User: The site on this acyl-CoA thioesterase from Micrococcales combines strand backbone, hydrophobic side chains and charged residues. How can a minibinder cover the nonpolar surface while satisfying the polar groups around it?

The target sequence is: MDSTSAQDQARPAGTAAPGAAAPEAAAGMFTCVLPLRWSDQDLNGHVNNARIVTLMEEARVLWLNRQAASAGVGSFSDPKVVASLNVEYRRPVEYDRQLEMELWISRIGSRSFTIAYRALQSGEACFTGSTVLVPLDPAAGTSRTLQPAETDYLSRYLSPTEPPR

The starting binder, 74 residues long, is: MRRLKRFFRERGGFPVTVNIRNPDGSRQELLAIQFAEHPEVLGDLDSITPEEALERMLQSDDPALVAAAEEFLS

Predicted starting complex, target first:
């Protein structure tokens, strides 16, 4: 029995709406598990900063360019520019374990939005991060206003602060 | 580095600074650049030379970065 209201502003963990396809609204986050390669490590056996940036990109592509786009918001396949990128390490990322990524939206603007990231190995946080994304008009190559469908979708994952684990 | 950043901005490239905070409180700033939506980290912002940045771009798996570096050198 699903009791989640469509009126929720902060993204609480909710259940899927009755009789509908099960969106990710229940978790309030997009999650994925990313493989790590032996070549991702530095001389100390830790995954280097350049690879962290690549892993963050891979996660948001899986979310927005694939899952969200195939779920009916096709404009998320359009180009987007990273205007800001931040990483805060809690501990080094180890290459010999899987990396679990949790993504949500920390801010929605008129022409940009912020993805927040939490990366875990064996249930412990390795880093948090953020990217400010600016969607482009594919014809003009300049920034554009978010479409209502995009804003509605991103709102389902909006949490201005880091969700508890 | 100013000329390289300006060159790419004028041609639709987007230099971005990757801000790193480590558990010991130290910080790093890395230079990354993007043309095809994929930021490629080139190296430490404070120490990377234009020659090192271009060398890193030429080695990228992103054809847009390789093409941009080749254009700068031509």
């Amino acid at each position: 029995m699903d009791s989640t209201s469509a009126q929720d502003q902060a993204r609480p963990a909710g259940t899927a709406a009755p009789g509908a396809a099960a969106p990710e609204a229940a978790a309030g986050m997009f999650t994925c598990v990313l493989p790590l390669r032996w070549s991702d490590q530095d001389l100390n056996g830790h995954v280097n900063n350049a690879r962290i940036v690549t892993l963050m990109e891979e996660a948001r592509v899986l979310w927005l360019n694939r899952q969200a786009a195939s779920a009916g918001v096709g404009s998320f396949s359009d180009p987007k520019v990273v205007a800001s990128l931040n990483v805060e390490y809690r501990r080094p990322v180890e290459y010999d374990r899987q990396l679990e990524m949790e993504l949500w939206i920390s801010r929605i603007g008129s022409r940009s939005f912020t993805i927040a990231y939490r990366a875990l190995q064996s249930g412990e946080a390795c880093f948090t991060g953020s990217t400010v994304l600016v969607p482009l008009d594919p014809a003009a190559g300049t920034s554009r206003t978010l479409q209502p469908a995009e804003t509605d979708y991103l709102s389902r994952y909006l949490s201005p602060t880091e969700p508890p684990r | 580095m100013r000329r390289l950043k300006r060159f790419f901005r004028e041609r639709g490239g987007f230099p971005v600074t990757v801000n790193i905070r480590n558990p010991d409180g130290s910080r790093q700033e890395l230079l990354a650049i993007q043309f095809a939506e994929h930021p490629e980290v080139l190296g430490d912002l404070d120490s990377i030379t234009p020659e090192e940045a271009l060398e890193r771009m030429l080695q990228s798996d992103d054809p847009a970065l390789v093409a941009a570096a080749e254009e700068f050198l031509s």

Model: Burying a polar group costs it its bonds to water, so each substitution has to be weighed for hydrogen bonding as well as fit. All structures and binding changes here are computed predictions, not laboratory measurements. Each design is built on, and compared with, the best design so far.

User: What happens with binder Gln34 to Trp and Glu37 to Gln?

Model: Predicted affinity decreases sharply. Gln34, in the binder's second strand, originally rests against target Val82 and hydrogen-bonds to its backbone, while loop residue Glu37 touches target Pro79 and bonds to the Lys80 backbone. The new design cannot be placed reliably on the target. A bulky indole may be a poor replacement for the amide, though neither substitution is isolated.

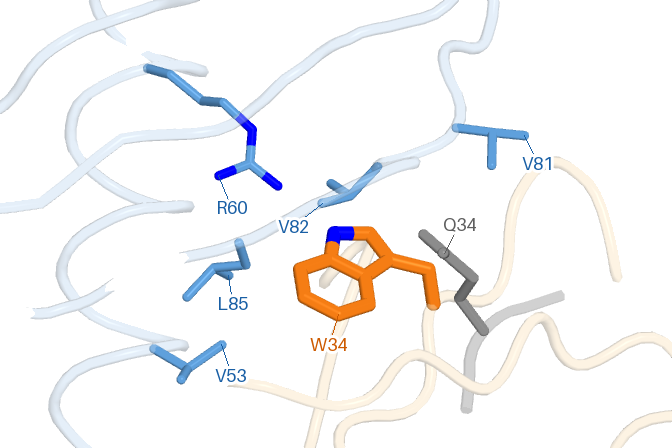
Binder Gln34 to Trp near target Val81 and Val82, with the old side chain gray, the new one orange and target residues blue. Only one of the repeated predictions is pictured each time, with dashes for its possible hydrogen bonds; only those that persist from model to model count as bonds in the text.

User: What about Pro23 to Ile, Leu30 to Gln and Val41 to Ser in the binder?

Model: These are predicted to be very damaging. In the starting binder, loop residue Pro23 lies against target Tyr89 and Arg90, second-strand Leu30 against target Asn49, and third-strand Val41 against target Ala50 and Val53. No dependable binding arrangement emerges afterward, perhaps because two nonpolar contact residues become polar.

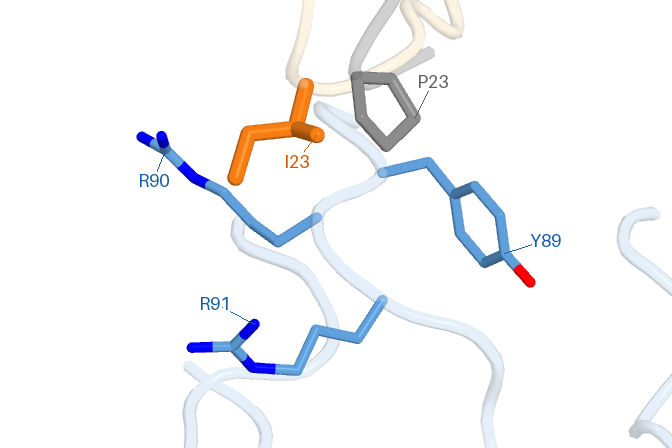
Binder Pro23 to Ile beside target Tyr89, Arg90 and Arg91.

User: And binder Gln34 to Leu with Val41 to Leu?

Model: The modelled interface deteriorates severely, leaving the binder's position uncertain. Leucine cannot reproduce the glutamine's side-chain hydrogen bond to target Val82, and at binder position 41 it may crowd target Ala50 and Val53.

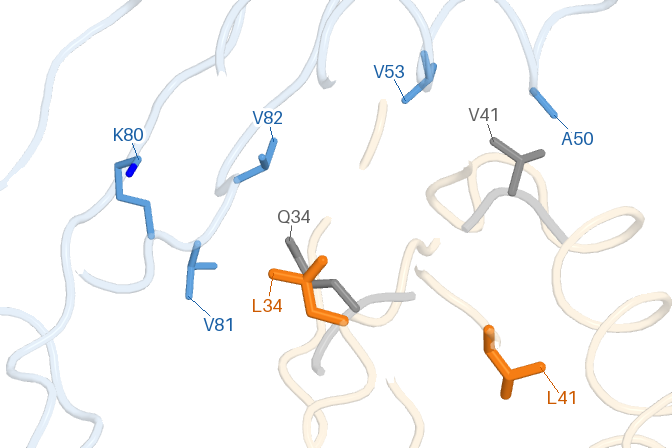
Binder Gln34 to Leu and Val41 to Leu with target Ala50, Val53 and Val82.

User: How do binder Pro23 to Ala and Leu30 to Gln fare?

Model: They are computed to be highly unfavorable. There is no trustworthy complex to show what replaces the contacts with target Tyr89, Arg90 and Asn49. Alanine could loosen the loop, and glutamine gives up nonpolar surface. The starting binder remains the best design so far.

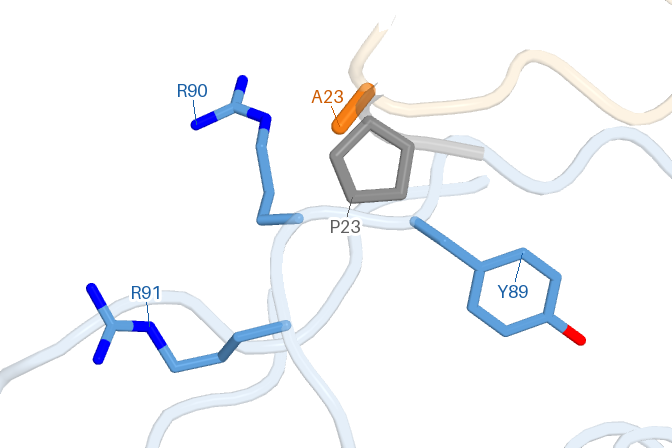
Binder Pro23 to Ala beside target Tyr89, Arg90 and Arg91.

User: What follows from binder Ile20 to Val and Pro39 to Ile?

Model: The pair is predicted to boost binding. In the third strand, Pro39 touches only target Val82, whereas Ile39 also reaches target Val53 and hydrogen-bonds through its backbone to target Glu57. Unlike proline, isoleucine has a backbone NH to donate. Binder Gln34 also gains a bond to the target Lys80 backbone. In the first strand, the smaller Val20 keeps target Tyr89 but loses Asn49 and Val87. The contacts suggest position 39 contributes, without separating the two substitutions. Both are carried forward.

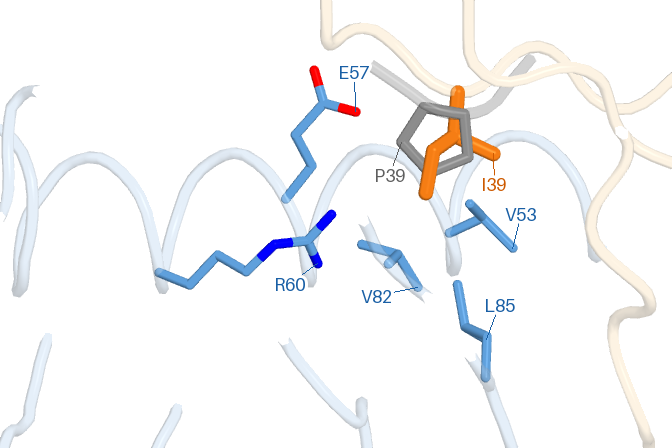
Binder Pro39 to Ile among target Val53, Glu57 and Val82.

User: What do binder Gln28 to Trp and Val41 to Met do?

Model: Predicted affinity decreases. Trp28, in the second strand, settles against target Asn49, which the glutamine only grazes. However, Met41 keeps target Ala50 while losing Val53, and binder Val18 loses that valine too. The longer methionine may disturb a patch suited to compact side chains.

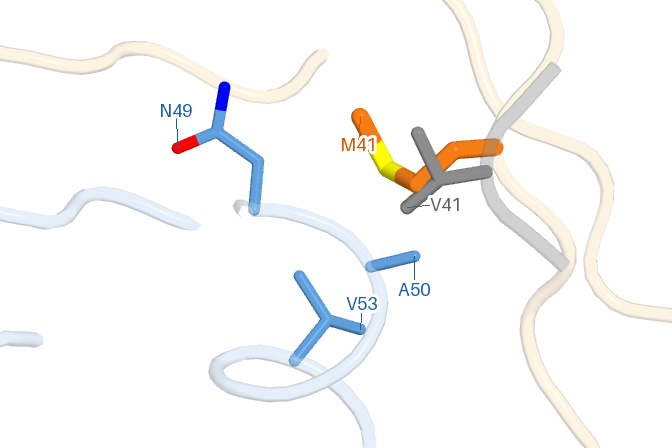
Binder Val41 to Met near target Asn49, Ala50 and Val53.

User: Suppose the binder takes Val18 to Tyr and His38 to Lys.

Model: That design is computed to be unfavorable. First-strand Tyr18 retains target Val53 and Leu85, adds Asn49 and Val87, and bonds to the Asn49 backbone. But third-strand Lys38 loses histidine's hydrogen bond to target Glu57 and scarcely meets it, despite the opposite charge. Binder Ile39 also loses its bond to that glutamate, while binder Leu30 and Val41 lose target Asn49 and Val53, respectively. These losses apparently outweigh the gains.

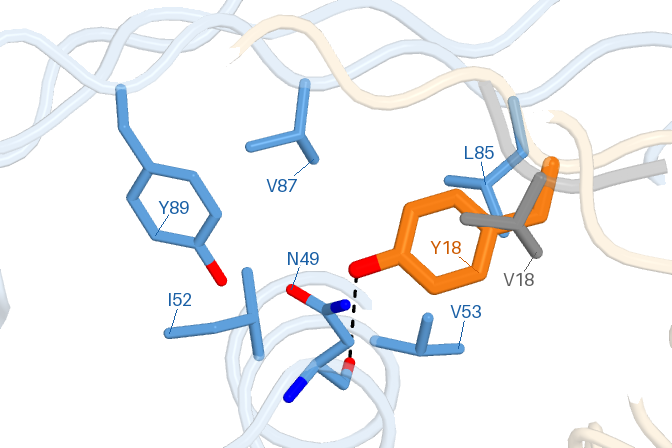
Binder Val18 to Tyr with target Asn49, Val53, Leu85 and Val87.

User: What about binder Gln34 to Met and His38 to Met?

Model: They are predicted to diminish binding greatly. Met34 still lies against target Val81 and Val82, and Met38 against target Glu57, but the hydrogen bonds to that glutamate and to the Lys80 and Val82 backbone disappear. Filling the space seems insufficient where polar groups need partners.

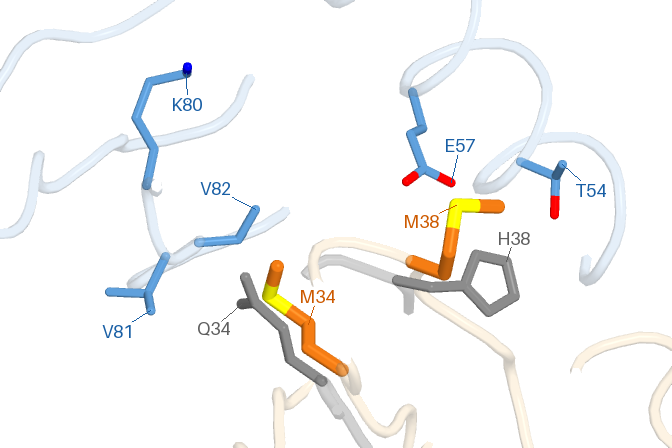
Binder Gln34 to Met and His38 to Met with target Glu57, Lys80 and Val82.

User: And binder Arg21 to His with Ile39 to Tyr?

Model: The modelled interface deteriorates markedly. His21 preserves the first strand's backbone pairing with target Val87 and Tyr89 and its contact with Glu88. Tyr39 keeps target Val53 and Val82 and bonds to Arg60, but loses its backbone bond to Glu57. Although binder Thr17 gains pairing with target Leu85, binder Leu30, Gln34 and Glu37 lose target Asn49, Val81 and Pro79, respectively. The large ring may be displacing its neighbors.

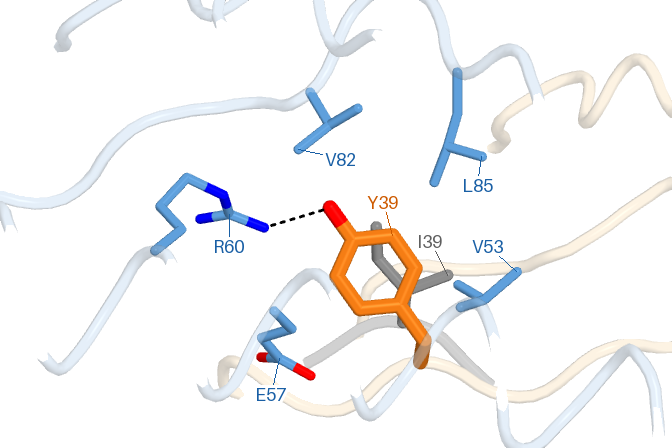
Binder Ile39 to Tyr among target Val53, Glu57, Arg60 and Val82.

User: How do binder Lys5 to Ala and Pro23 to Tyr compare?

Model: They are predicted to be tolerated, with essentially no change. Position 5, in the first helix, has no persistent target contact either way. Tyr23 extends the loop's reach from target Tyr89 and Arg90 to Arg91 and Pro92, yet the extra contact brings no evident benefit. Neither is kept.

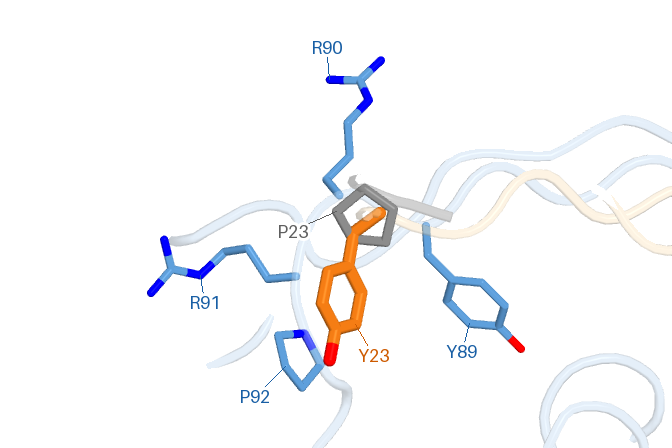
Binder Pro23 to Tyr along target Tyr89, Arg90, Arg91 and Pro92.

User: What happens with binder Gln34 to Pro and Glu37 to Ser?

Model: Predicted affinity decreases steeply. Pro34 gives up glutamine's hold on target Lys80, Val81 and Val82, and Ser37 loses target Pro79. Binder His38 no longer bonds to target Glu57, and binder Ile39 trades packing against target Val82 for Glu57. Proline fits strands poorly, so a distortion could be spreading.

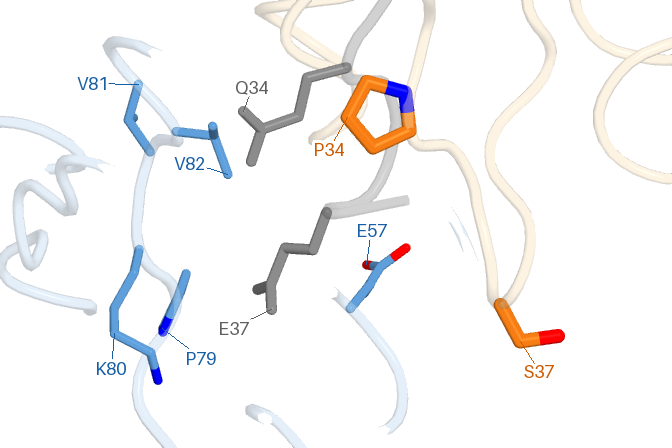
Binder Gln34 to Pro and Glu37 to Ser near target Pro79 through Val82.

User: What about binder Pro23 to Tyr, Ile39 to Val and Asp61 to Ser?

Model: Predicted affinity stays about level. Val39 preserves isoleucine's contacts with target Val53 and Val82 and the backbone bond to Glu57, suggesting that either branched side chain fits. Tyr23 again adds target Arg91 and Pro92, while binder Glu37 loses target Pro79. Binder loop position 61 makes no lasting contact before or after. The best design so far is unchanged.

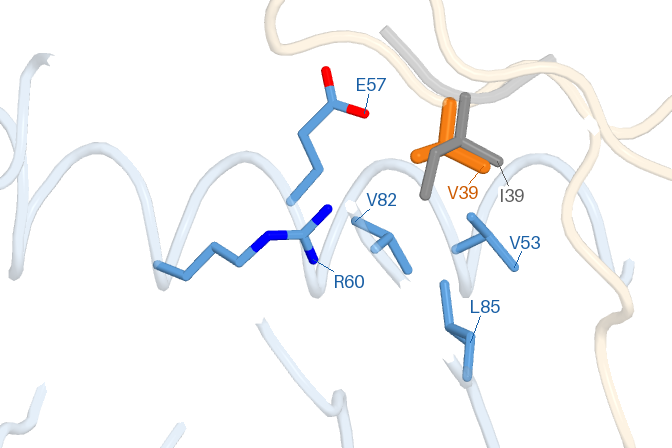
Binder Ile39 to Val among target Val53, Glu57 and Val82.

User: And binder Gln34 to Val with Glu37 to Ser?

Model: This pair is predicted to be damaging. Val34 touches target Val82 but loses Val81 and the hydrogen bonds to the target backbone. The short Ser37 only brushes target Glu57, Pro79 and Lys80. Losing the glutamine amide is again a plausible cause.

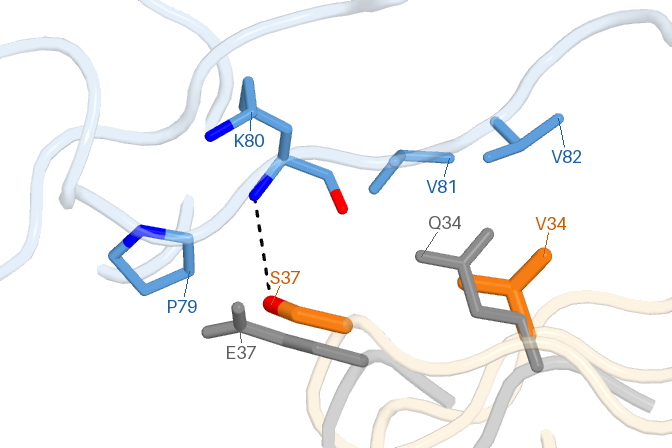
Binder Gln34 to Val and Glu37 to Ser beside target Pro79 through Val82.

User: What do binder Phe14 to His and Pro23 to Leu do?

Model: The modelled interface improves. First-strand His14 rests on target Val81, whereas Phe14 has no consistent contact in the best design so far. Leu23 keeps target Tyr89 and Arg90 and adds Arg91 and Pro92, while binder Glu37 leaves target Pro79. Since Tyr23 reaches the same residues without a gain, wider coverage alone does not explain the result. Both substitutions are carried forward.

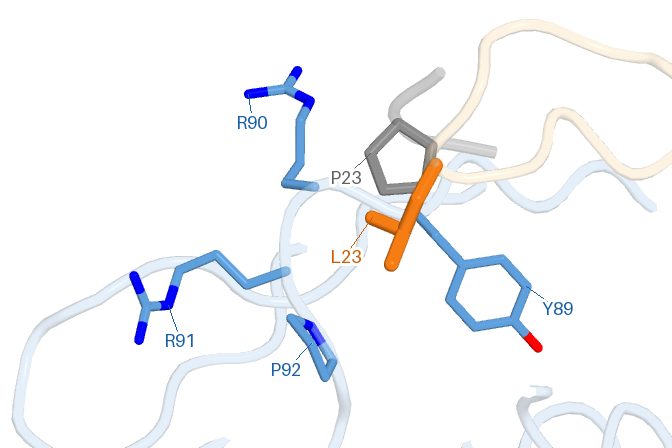
Binder Pro23 to Leu along target Tyr89, Arg90, Arg91 and Pro92.

User: How about binder Gln34 to Ile and Ile39 to Phe?

Model: The combination is computed to be strongly unfavorable. Ile34 retains only packing against target Val82. Phe39 keeps target Val53 and reaches Leu85, but loses Val82 and the bond to Glu57. Binder His38 also loses its bond to that glutamate, and binder Val41 loses target Val53. A missing amide and aromatic crowding may both contribute.

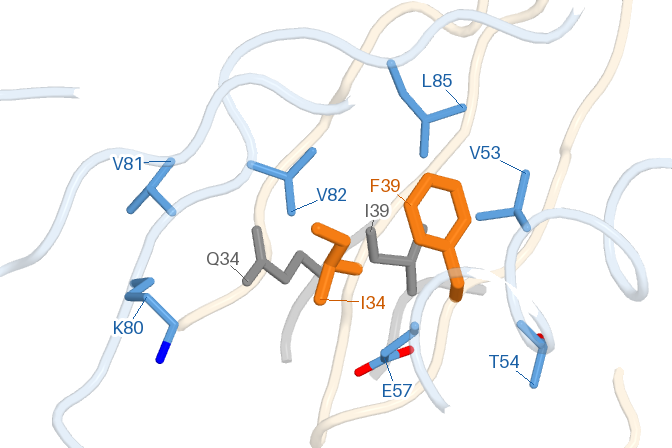
Binder Ile39 to Phe and Gln34 to Ile with target Val53, Glu57, Val82 and Leu85.

User: Suppose the binder takes Leu30 to Ser and Glu37 to Lys.

Model: That is predicted to diminish binding. In the best design so far, Glu37 now touches target Val61, hydrogen-bonds to target Asn65 and forms a salt bridge with target Lys80. Lys37 reverses the charge and loses all of these, merely skimming target Glu57. Ser30 loses target Asn49, and binder Ile39 loses its backbone bond to target Glu57. Either substitution could be responsible.

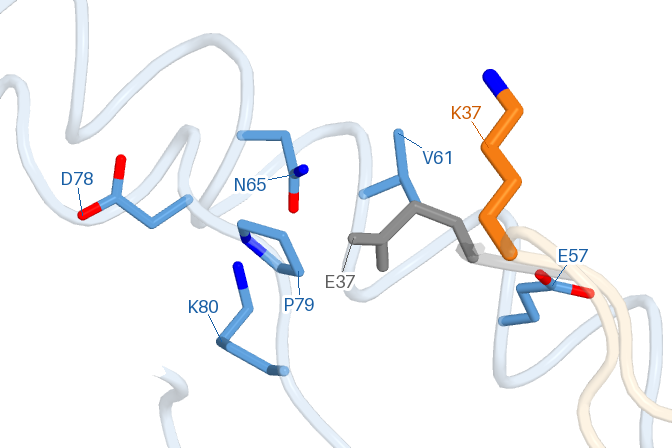
Binder Glu37 to Lys near target Glu57, Val61, Asn65 and Lys80.

User: What about binder Leu30 to His and Ile39 to Arg?

Model: Predicted affinity decreases greatly. His30 replaces packing against target Asn49 with a hydrogen bond. Arg39 keeps isoleucine's contacts and adds target Leu85, but brings positive charge close to target Arg60. That likely repulsion, together with the loss of binder His38's bond to target Glu57, may explain the decline.

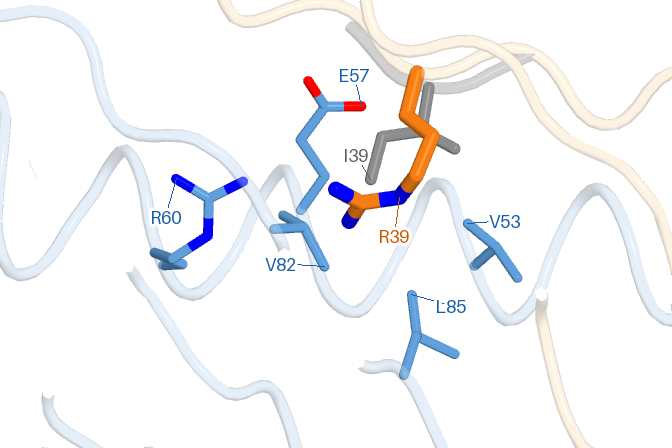
Binder Ile39 to Arg among target Val53, Glu57, Arg60 and Val82.

User: How do binder Phe8 to Leu, Val16 to Leu and Leu65 to Ile fare?

Model: They are predicted to be advantageous. First-strand Val16 hardly reaches target Val82 and Leu85, whereas the longer Leu16 sits against Val82, plausibly burying more nonpolar surface. Binder positions 8 and 65, in the first and third helices, have no sustained target contact before or after, though they could act through the fold. All three are carried forward.

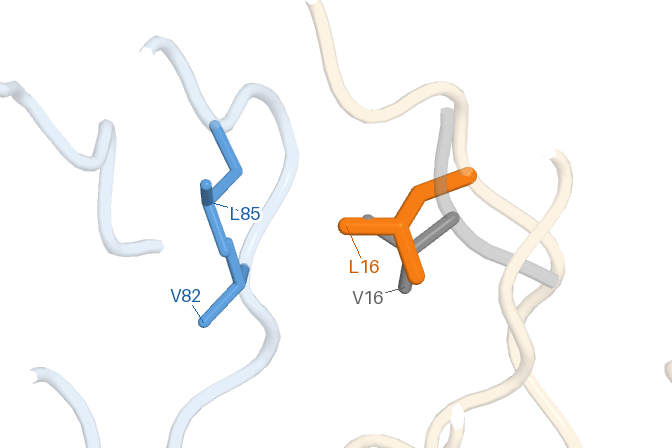
Binder Val16 to Leu beside target Val82 and Leu85.

User: And binder Leu16 to Val with Ile39 to Pro?

Model: The modelled interface deteriorates severely. Val16 only grazes target Val82. Pro39 still touches target Val53 and Val82 but cannot donate the backbone hydrogen bond to Glu57, and binder Gln28 loses a bond to target Asn49. This supports the value of the earlier substitutions at these positions, without showing which matters more.

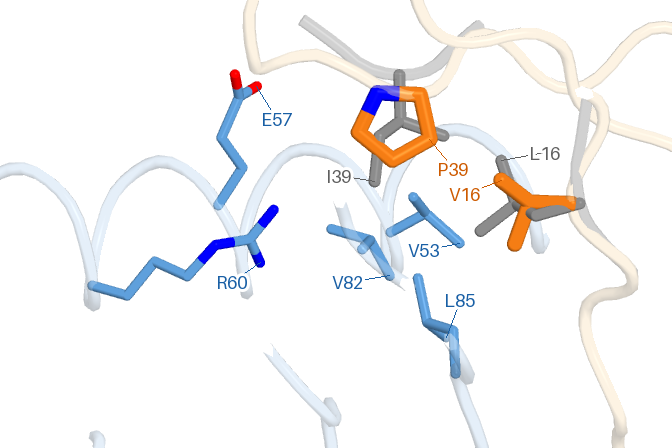
Binder Ile39 to Pro and Leu16 to Val with target Val53, Glu57 and Val82.

User: Which design is best overall?

Model: It is the one carrying Phe8 to Leu, Phe14 to His, Val16 to Leu, Ile20 to Val, Pro23 to Leu, Pro39 to Ile and Leu65 to Ile. Its predicted binding is far better than the starting binder's, and its interface is modelled with confidence.

Its sequence is: MRRLKRFLRERGGHPLTVNVRNLDGSRQELLAIQFAEHIEVLGDLDSITPEEALERMLQSDDPAIVAAAEEFLS

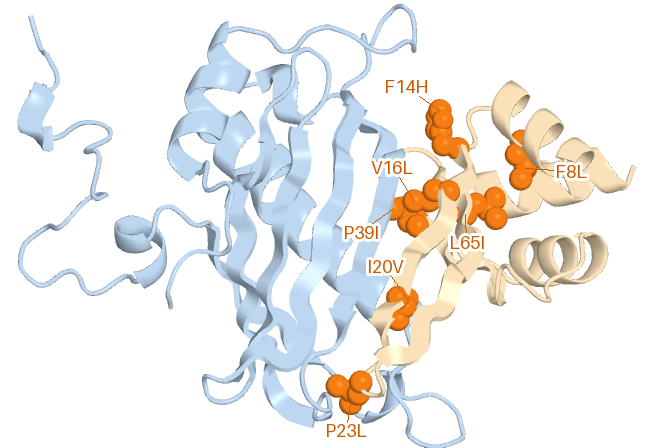
The whole final complex, with the target pale blue, the binder pale orange and side chains that differ from the start as orange spheres.

User: What does this target want from a binder?

Model: The predictions favor a paired strand flanked by modest nonpolar side chains. Binder Asn19 and Arg21 pair with the backbone of target Leu85, Val87 and Tyr89. Binder Leu16, Val18, Ile39 and Val41 cover the patch formed by target Ala50, Val53, Val82 and Leu85. Around it, binder His14 meets target Val81, binder Val20 and Leu30 meet target Asn49, and binder Leu23 lies along target Tyr89 through Pro92.

They also favor specific polar partners: binder Gln34 for the target Lys80 and Val82 backbone, and binder His38 for target Glu57. Binder position 39 suits isoleucine or valine, which combine compact packing with a free backbone NH.

The computed results disfavor designs that replace binder Gln34, Glu37 or His38, make Leu30 polar, enlarge Val18, make Val41 larger or polar, or put proline, arginine or an aromatic ring at position 39. Because these substitutions come in combinations, each individual preference remains an inference.